Client: The target is a Tat pathway signal sequence domain protein from an unclassified Neisseria: MKTTVLTTALAALTLAALPAAGAEENANRRACRLGAELFYIINDAAINGQTEQQAMSRAENAVTQKFPGAGQELYHRLRDSGHLAQKFREMKSFDQTADKNIGTADKLRRNKESYAQALQKCAAEN

The starting nanobody, numbered sequentially along its chain: QVQLVESGGGLVQAEGSLRLSCLVSGDIFGAFAIGWYRQAPGKQREFVARIFLGIILQYADSVRGRFTISKDNSKKTLYLQMGSLQPEDTAVYYCRLSGFDDYWGQGTQVTVSS

The two are predicted to dock like this:
């Protein structure tokens, strides 16, 4: 398993965890994956103390890489409305006040776990 | 902690309308989606409608054009306006918030008689 994990983890991530991108993905699943990705990125940026500009740049880069076509169009509407930036500011405020007693490593782990669970639900429910 | 309390269910005749409410208590800033699911007797719980990141609306095909999801942030309330109701819409309707954790309400019964 571990020596095949480089190939099998990439192939297993490619075969099991990386659904085929493109025209065959239904719109609900694509929107679900996009929401999970953006939530993960802006929350990770907030936990790491990044600026709004850094968080928005990270979101743009990830969408360009992972969400071509209709997914990118959906992201542009979310970006241009200002709602994504507002959600980041809300997450940064939450991280600095309500969630201040949780260590940074635990916050990062919780965010990764939430992202993985969200992707599984996107596949199962759409 | 987040709590979700649904209300507005009841008995209605076919072609009628109902509006469901979900009162959200607690801090929802960690949420990426909030929405409605339903479960008819003997069936699996199914997605009805959802709002992603506050502005992206999604609907199940079976309710598109008949149901409208919305929210009022000042009242911390999610709504489902259900129109042109049919007997097959009979179910327990659940509010769900997805984020760091998943939260579910207790459900509210909707019964559509013919």

Consultant: Every structure and every gain, loss or tie here is computed rather than measured.

Client: The first round is L53S, in the binder's CDR2. Which way does predicted affinity shift?

Consultant: Leu53 has no dependable contacts, since the starting binder has no reliable pose. Affinity likely drops. The serine variant is equally hard to place, leaving the cause open.

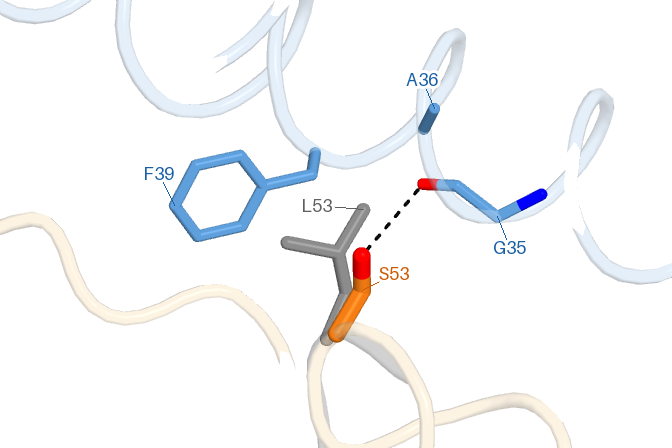
L53S near target Gly35, Ala36 and Phe39, with the old binder overlaid on the new pose: old side chain gray, new orange, target residues blue. Only one of the repeated predictions is pictured each time, with dashes for its possible hydrogen bonds; the text goes by what most predictions agree on, which may be fewer bonds.

Client: Y59A, also in CDR2: keep or toss?

Consultant: Toss; predicted binding worsens. An aromatic ring is gone, but neither version docks convincingly enough to show its role.

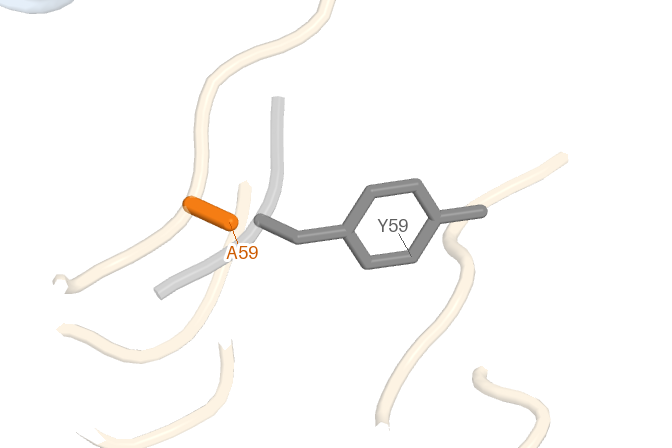
Y59A, with no target residue near enough to draw.

Client: Is F29L/R50G/F52R, spanning CDR1 and CDR2, predicted to bind worse than the parent sequence?

Consultant: Yes, worse. The pose stays uncertain, and no single replacement can be blamed.

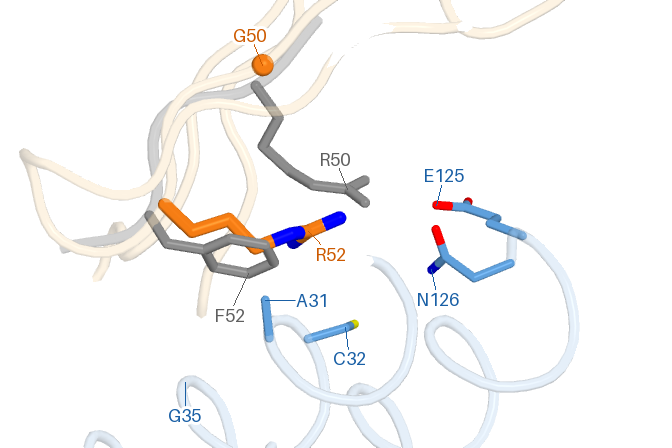
R50G and F52R with target Ala31, Cys32, Gly35, Glu125 and Asn126.

Client: Does A31K, in CDR1, enhance predicted binding?

Consultant: No, it is about unaltered. The added charge brings no trustworthy pose.

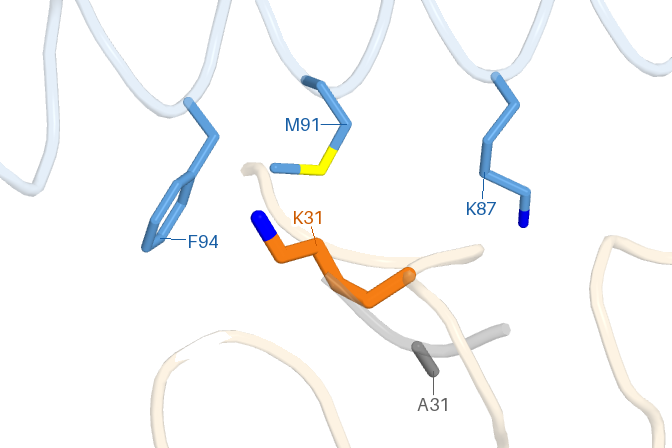
A31K with target Lys87, Met91 and Phe94.

Client: Where would F32W/R50K/F100L, touching every CDR, move binding?

Consultant: It is expected to stay put. Each replacement keeps its broad chemical character, though placement remains unsettled.

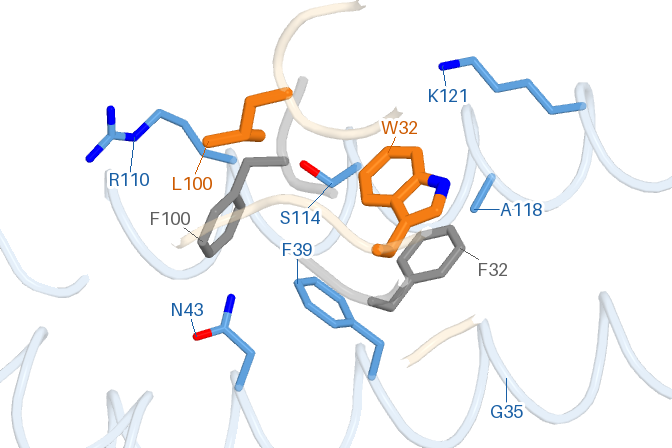
F32W and F100L with target residues including Gly35, Phe39, Asn43 and Arg110.

Client: Consider F52G. Does it raise, lower or preserve modelled binding?

Consultant: Lowers it. Glycine removes the side chain and can loosen a loop, but without a credible pose that explanation is a guess.

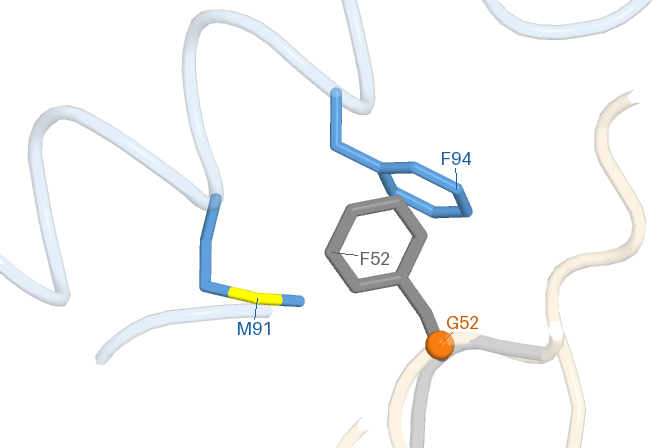
F52G near target Met91 and Phe94, with the old binder overlaid on the new pose.

Client: Predict the direction for I56L/G99P/D102E, in CDR2 and CDR3.

Consultant: Neither direction; affinity is likely about unchanged. Docking is still doubtful, so the starting sequence remains the parent.

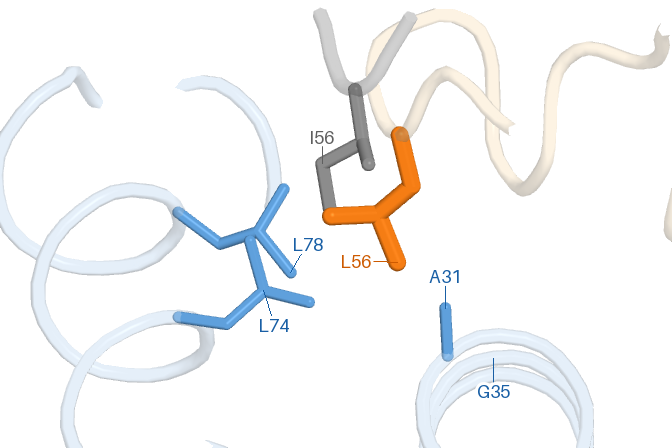
I56L with target Ala31, Gly35, Leu74 and Leu78.

Client: G30V replaces a CDR1 glycine with no established contacts. Keep or toss?

Consultant: Keep; predicted binding improves, and this becomes the parent sequence. A credible pose appears, with Val30 against target Phe94. Valine probably offers that ring a nonpolar surface glycine lacks, and may also steady the loop.

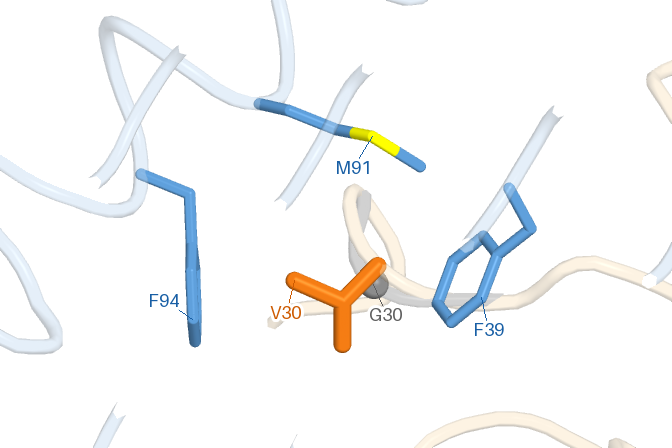
G30V with target Phe39, Met91 and Phe94.

Client: Binder Phe52 now rests on target Cys32. Is F52I predicted to bind worse than the parent sequence?

Consultant: No, far better, so it is carried forward. Ile52 touches target Cys32 and Gly35. Binder Phe32 gains target Gly35 and Ala36, and binder Phe47 reaches target Glu125. Binder Arg50 loses its hydrogen bond to target Asn126, and binder Leu53 leaves target Leu78. Since glycine fared poorly here, the likely preference is for moderate nonpolar bulk that lets the binder settle against the helix.

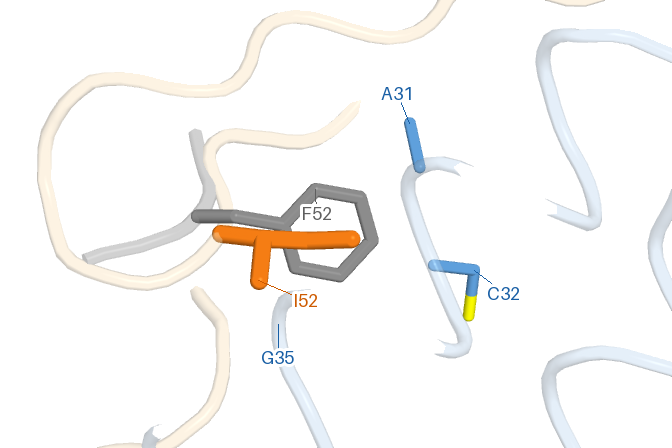
F52I with target Ala31, Cys32 and Gly35.

Client: Binder Tyr59 has a backbone hydrogen bond with target Asn28. Does Y59R enhance predicted binding?

Consultant: No, it reduces it. Arg59 only grazes Asn28, and binder Phe100 loses target Phe94. Alanine also did worse here, so the ring may help hold the backbone in position.

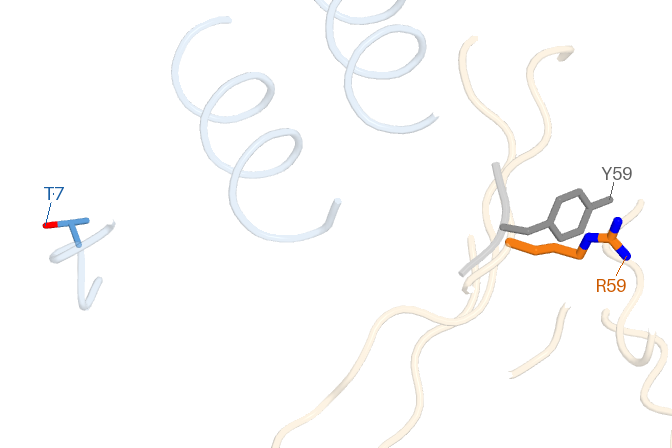
Y59R with target Thr7.

Client: Binder Phe32 lies against target Gly35, Ala36, Phe39 and Ala118. Which way would F32Y move binding?

Consultant: Downward, by prediction. Tyr32 keeps those partners, while binder Phe47 loses target Glu125. The contacts explain little, though a hydroxyl may be costly to bury in such nonpolar surroundings.

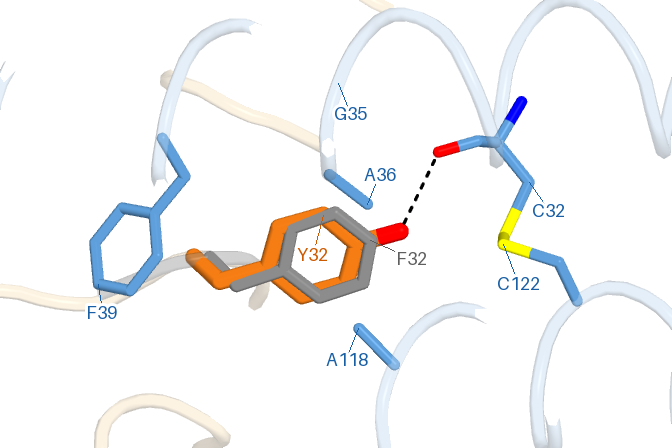
F32Y with target residues including Gly35, Ala36, Phe39 and Ala118.

Client: Consider F100G. This CDR3 ring touches target Asn43, Met91, Phe94, Arg110, Asn111 and Ser114. Is modelled binding raised, lowered or preserved?

Consultant: Lowered greatly. Gly100 makes only a backbone hydrogen bond with Ser114. The pose shifts: binder Val30 loses target Glu90, and binder Gln58 meets target Cys32. The ring probably anchors the loop by filling space between helices, which glycine leaves empty.

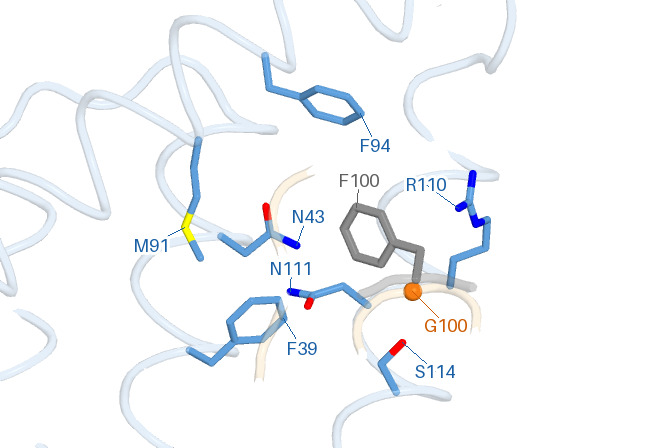
F100G with target residues including Asn43, Met91, Phe94, Arg110 and Ser114.

Client: Binder Phe29 leans on target Phe94. Predict the direction for F29Q.

Consultant: Neither; affinity likely stays about level, and the parent sequence stands. Gln29 also reaches Phe94, suggesting that an aromatic ring is dispensable here.

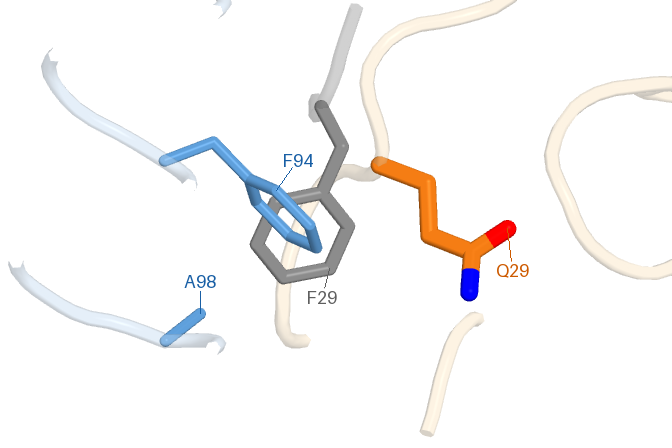
F29Q with target Phe94 and Ala98.

Client: Next is F29V/A31M/Q58F. Besides the Phe29 contact, binder Ala31 brushes target Phe39 and Lys87, and binder Gln58 hydrogen-bonds to the backbone of target Asn28. Keep or toss?

Consultant: Toss; predicted binding worsens sharply. Val29 retains Phe94, and Met31 skims Phe39. Phe58 presses on target Asn28, Ala31 and Cys32 without the hydrogen bond, and binder Phe47 loses target Glu125. Trading that bond for bulk is a plausible cause, but it is not isolated.

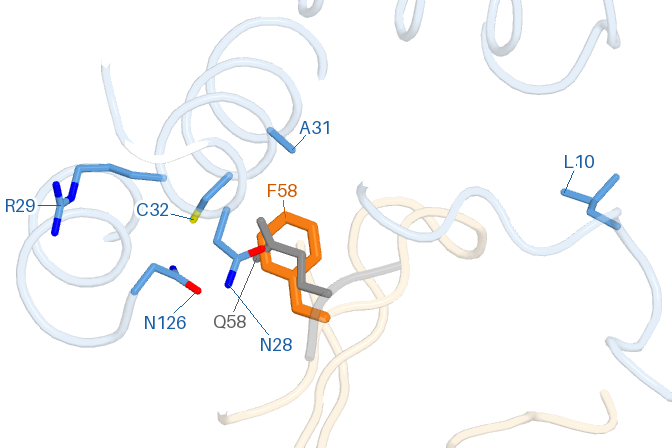
Q58F with target residues including Asn28, Ala31 and Cys32.

Client: In the parent sequence, Phe29 touches target Phe94, Ile55 touches target Leu78, and Gln58 bonds to target Asn28. Is F29A/I55L/Q58N predicted to bind worse?

Consultant: No, better, and it becomes the parent sequence. Ala29 has no lasting contact, Leu55 spreads across target Arg77, Leu78 and His83, and Asn58 both touches and hydrogen-bonds to Asn28. Binder Arg50 gains target Cys32 and regains its bond to Asn126, while binder Ile52 meets target Ala31. Binder Phe47 loses target Glu125. Leucine's shape and the shorter amide may fit more snugly, but the credit belongs to the set.

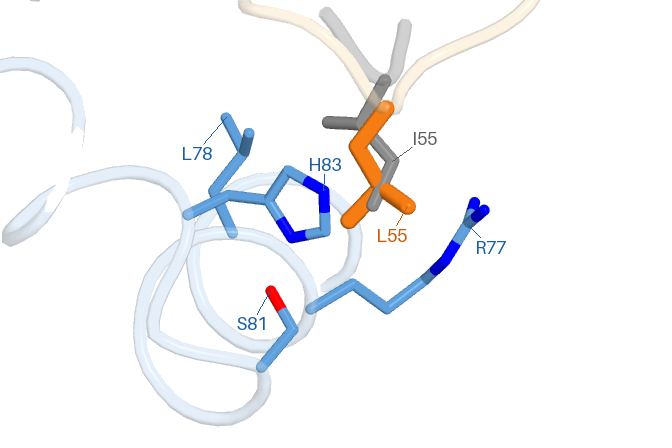
I55L with target Arg77, Leu78, Ser81 and His83.

Client: I52F/L55I/F100Y alters those Ile52 and Leu55 contacts, plus binder Phe100, now against target Phe39, Asn43, Arg110 and Asn111. Does it enhance predicted binding?

Consultant: No, it reduces it greatly. Phe52 touches target Ala31 and Cys32, Ile55 keeps only Leu78, and binder Arg50 loses Cys32. Tyr100 hydrogen-bonds to Asn43 and lies against target Met91, Arg110 and Ser114. Restoring Phe52 undoes an earlier gain and probably contributes, so tyrosine cannot be judged alone.

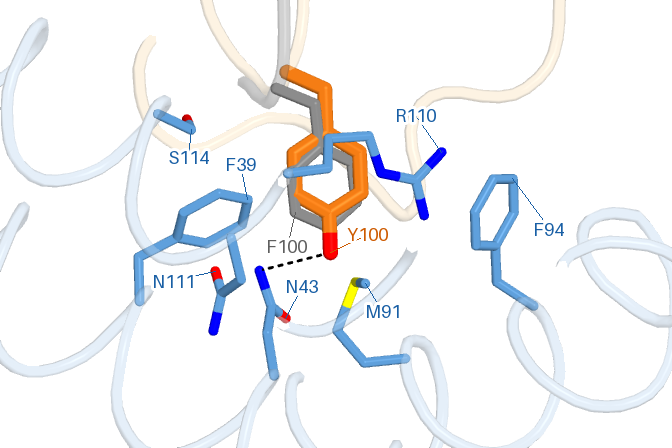
F100Y with target residues including Phe39, Asn43, Met91, Arg110 and Ser114.

Client: Binder Ala31 still just brushes target Phe39 and Lys87. Where would A31I move binding?

Consultant: It is predicted to stay put, so the parent sequence is retained. Ile31 is similarly peripheral. Binder Arg50 loses target Cys32, Ile52 loses target Ala31, and Gly99 loses its backbone bond to target Ser114, with no evident cost. Together with the lysine result, this suggests a tolerant position.

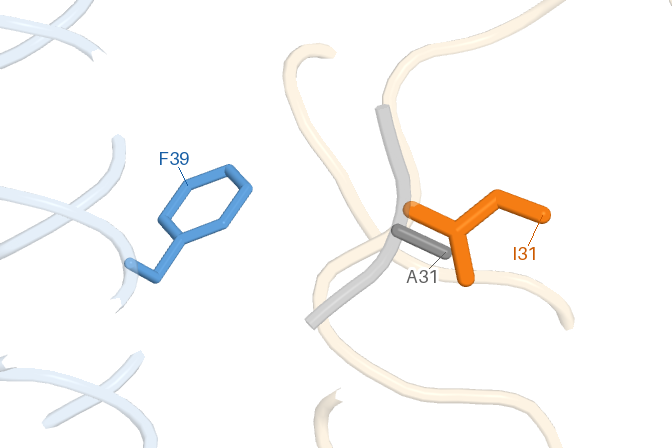
A31I with target Phe39.

Client: Consider L53A. Binder Leu53 sits against target Gly35, Leu38 and Leu78. Does it raise, lower or preserve modelled binding?

Consultant: Lowers it greatly. Ala53 merely grazes target His83. A methyl group is probably too short to fill the hydrophobic patch that leucine covers.

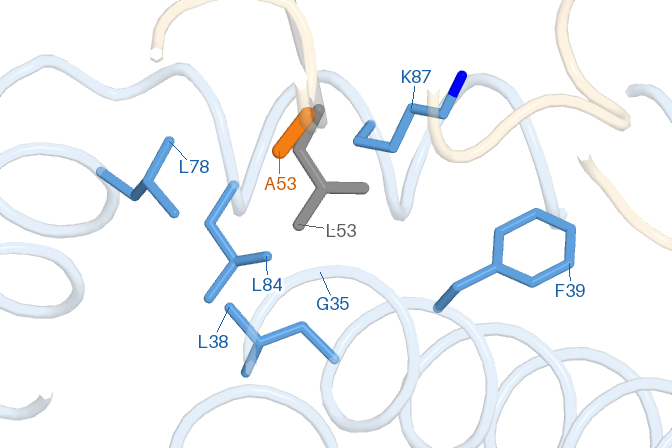
L53A with target residues including Gly35, Leu38, Phe39 and Leu78.

Client: Predict the direction for L53T, replacing that same leucine.

Consultant: Downward; affinity likely drops steeply. Thr53 hydrogen-bonds to the backbone of target Gly35 and touches target Phe39. The pose shifts, with binder Ile52 moving from target Ala31 to Gly35 and binder Arg64 bonding to target Asn28. Binder Arg50 loses target Cys32, and Leu55 loses target Arg77. Serine, alanine and threonine all lack leucine's nonpolar reach, and new hydrogen bonds apparently cannot compensate.

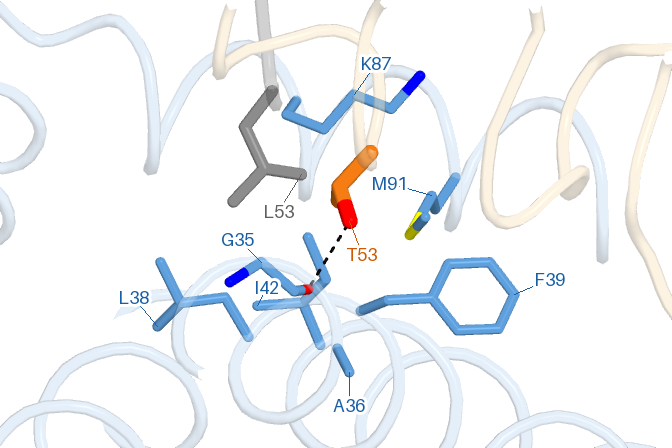
L53T with target residues including Gly35, Leu38 and Phe39.

Client: Which design is best overall?

Consultant: The one carrying F29A/G30V/F52I/I55L/Q58N, predicted to bind far better than the start and with a confidently modelled interface: QVQLVESGGGLVQAEGSLRLSCLVSGDIAVAFAIGWYRQAPGKQREFVARIILGLILNYADSVRGRFTISKDNSKKTLYLQMGSLQPEDTAVYYCRLSGFDDYWGQGTQVTVSS

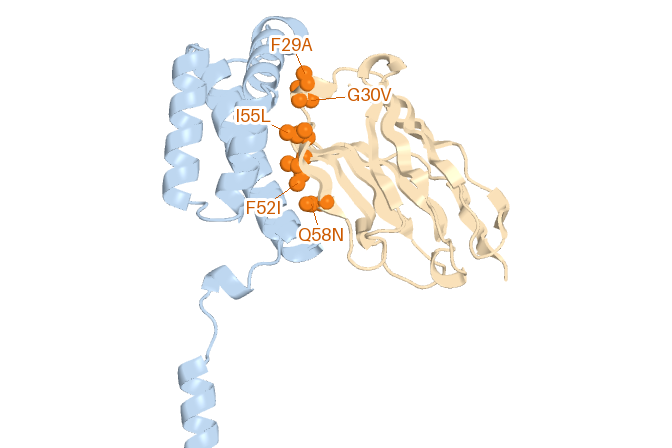
The final complex, with the target pale blue, the binder pale orange and side chains that differ from the start as orange spheres.

Client: What does this target want from a binder?

Consultant: The predictions favor nonpolar side chains fitted to its helices. Binder Leu53 covers target Gly35, Leu38 and Leu78, with binder Leu55 and Ile56 also on Leu78. Binder Phe100 lies against target Phe39, Asn43, Arg110 and Asn111, and binder Phe32 covers the small residues near Phe39. Compact, branched side chains suit binder positions 30 and 52, facing target Phe94 and Ala31 respectively.

Polar contacts complete the modelled interface. Binder Asn58 and the Tyr59 backbone bond to target Asn28, and binder Arg50 to target Asn126. Binder Tyr37 and Arg96 engage target Glu125, and binder Asp102 pairs with target Lys121, though none of these last pairings is tested alone.

Binder positions 29 and 31 look permissive. The predictions argue against shrinking Leu53, stripping Phe100 to glycine, adding a hydroxyl to Phe32, putting phenylalanine or glycine at 52, or exchanging Tyr59 for alanine or arginine.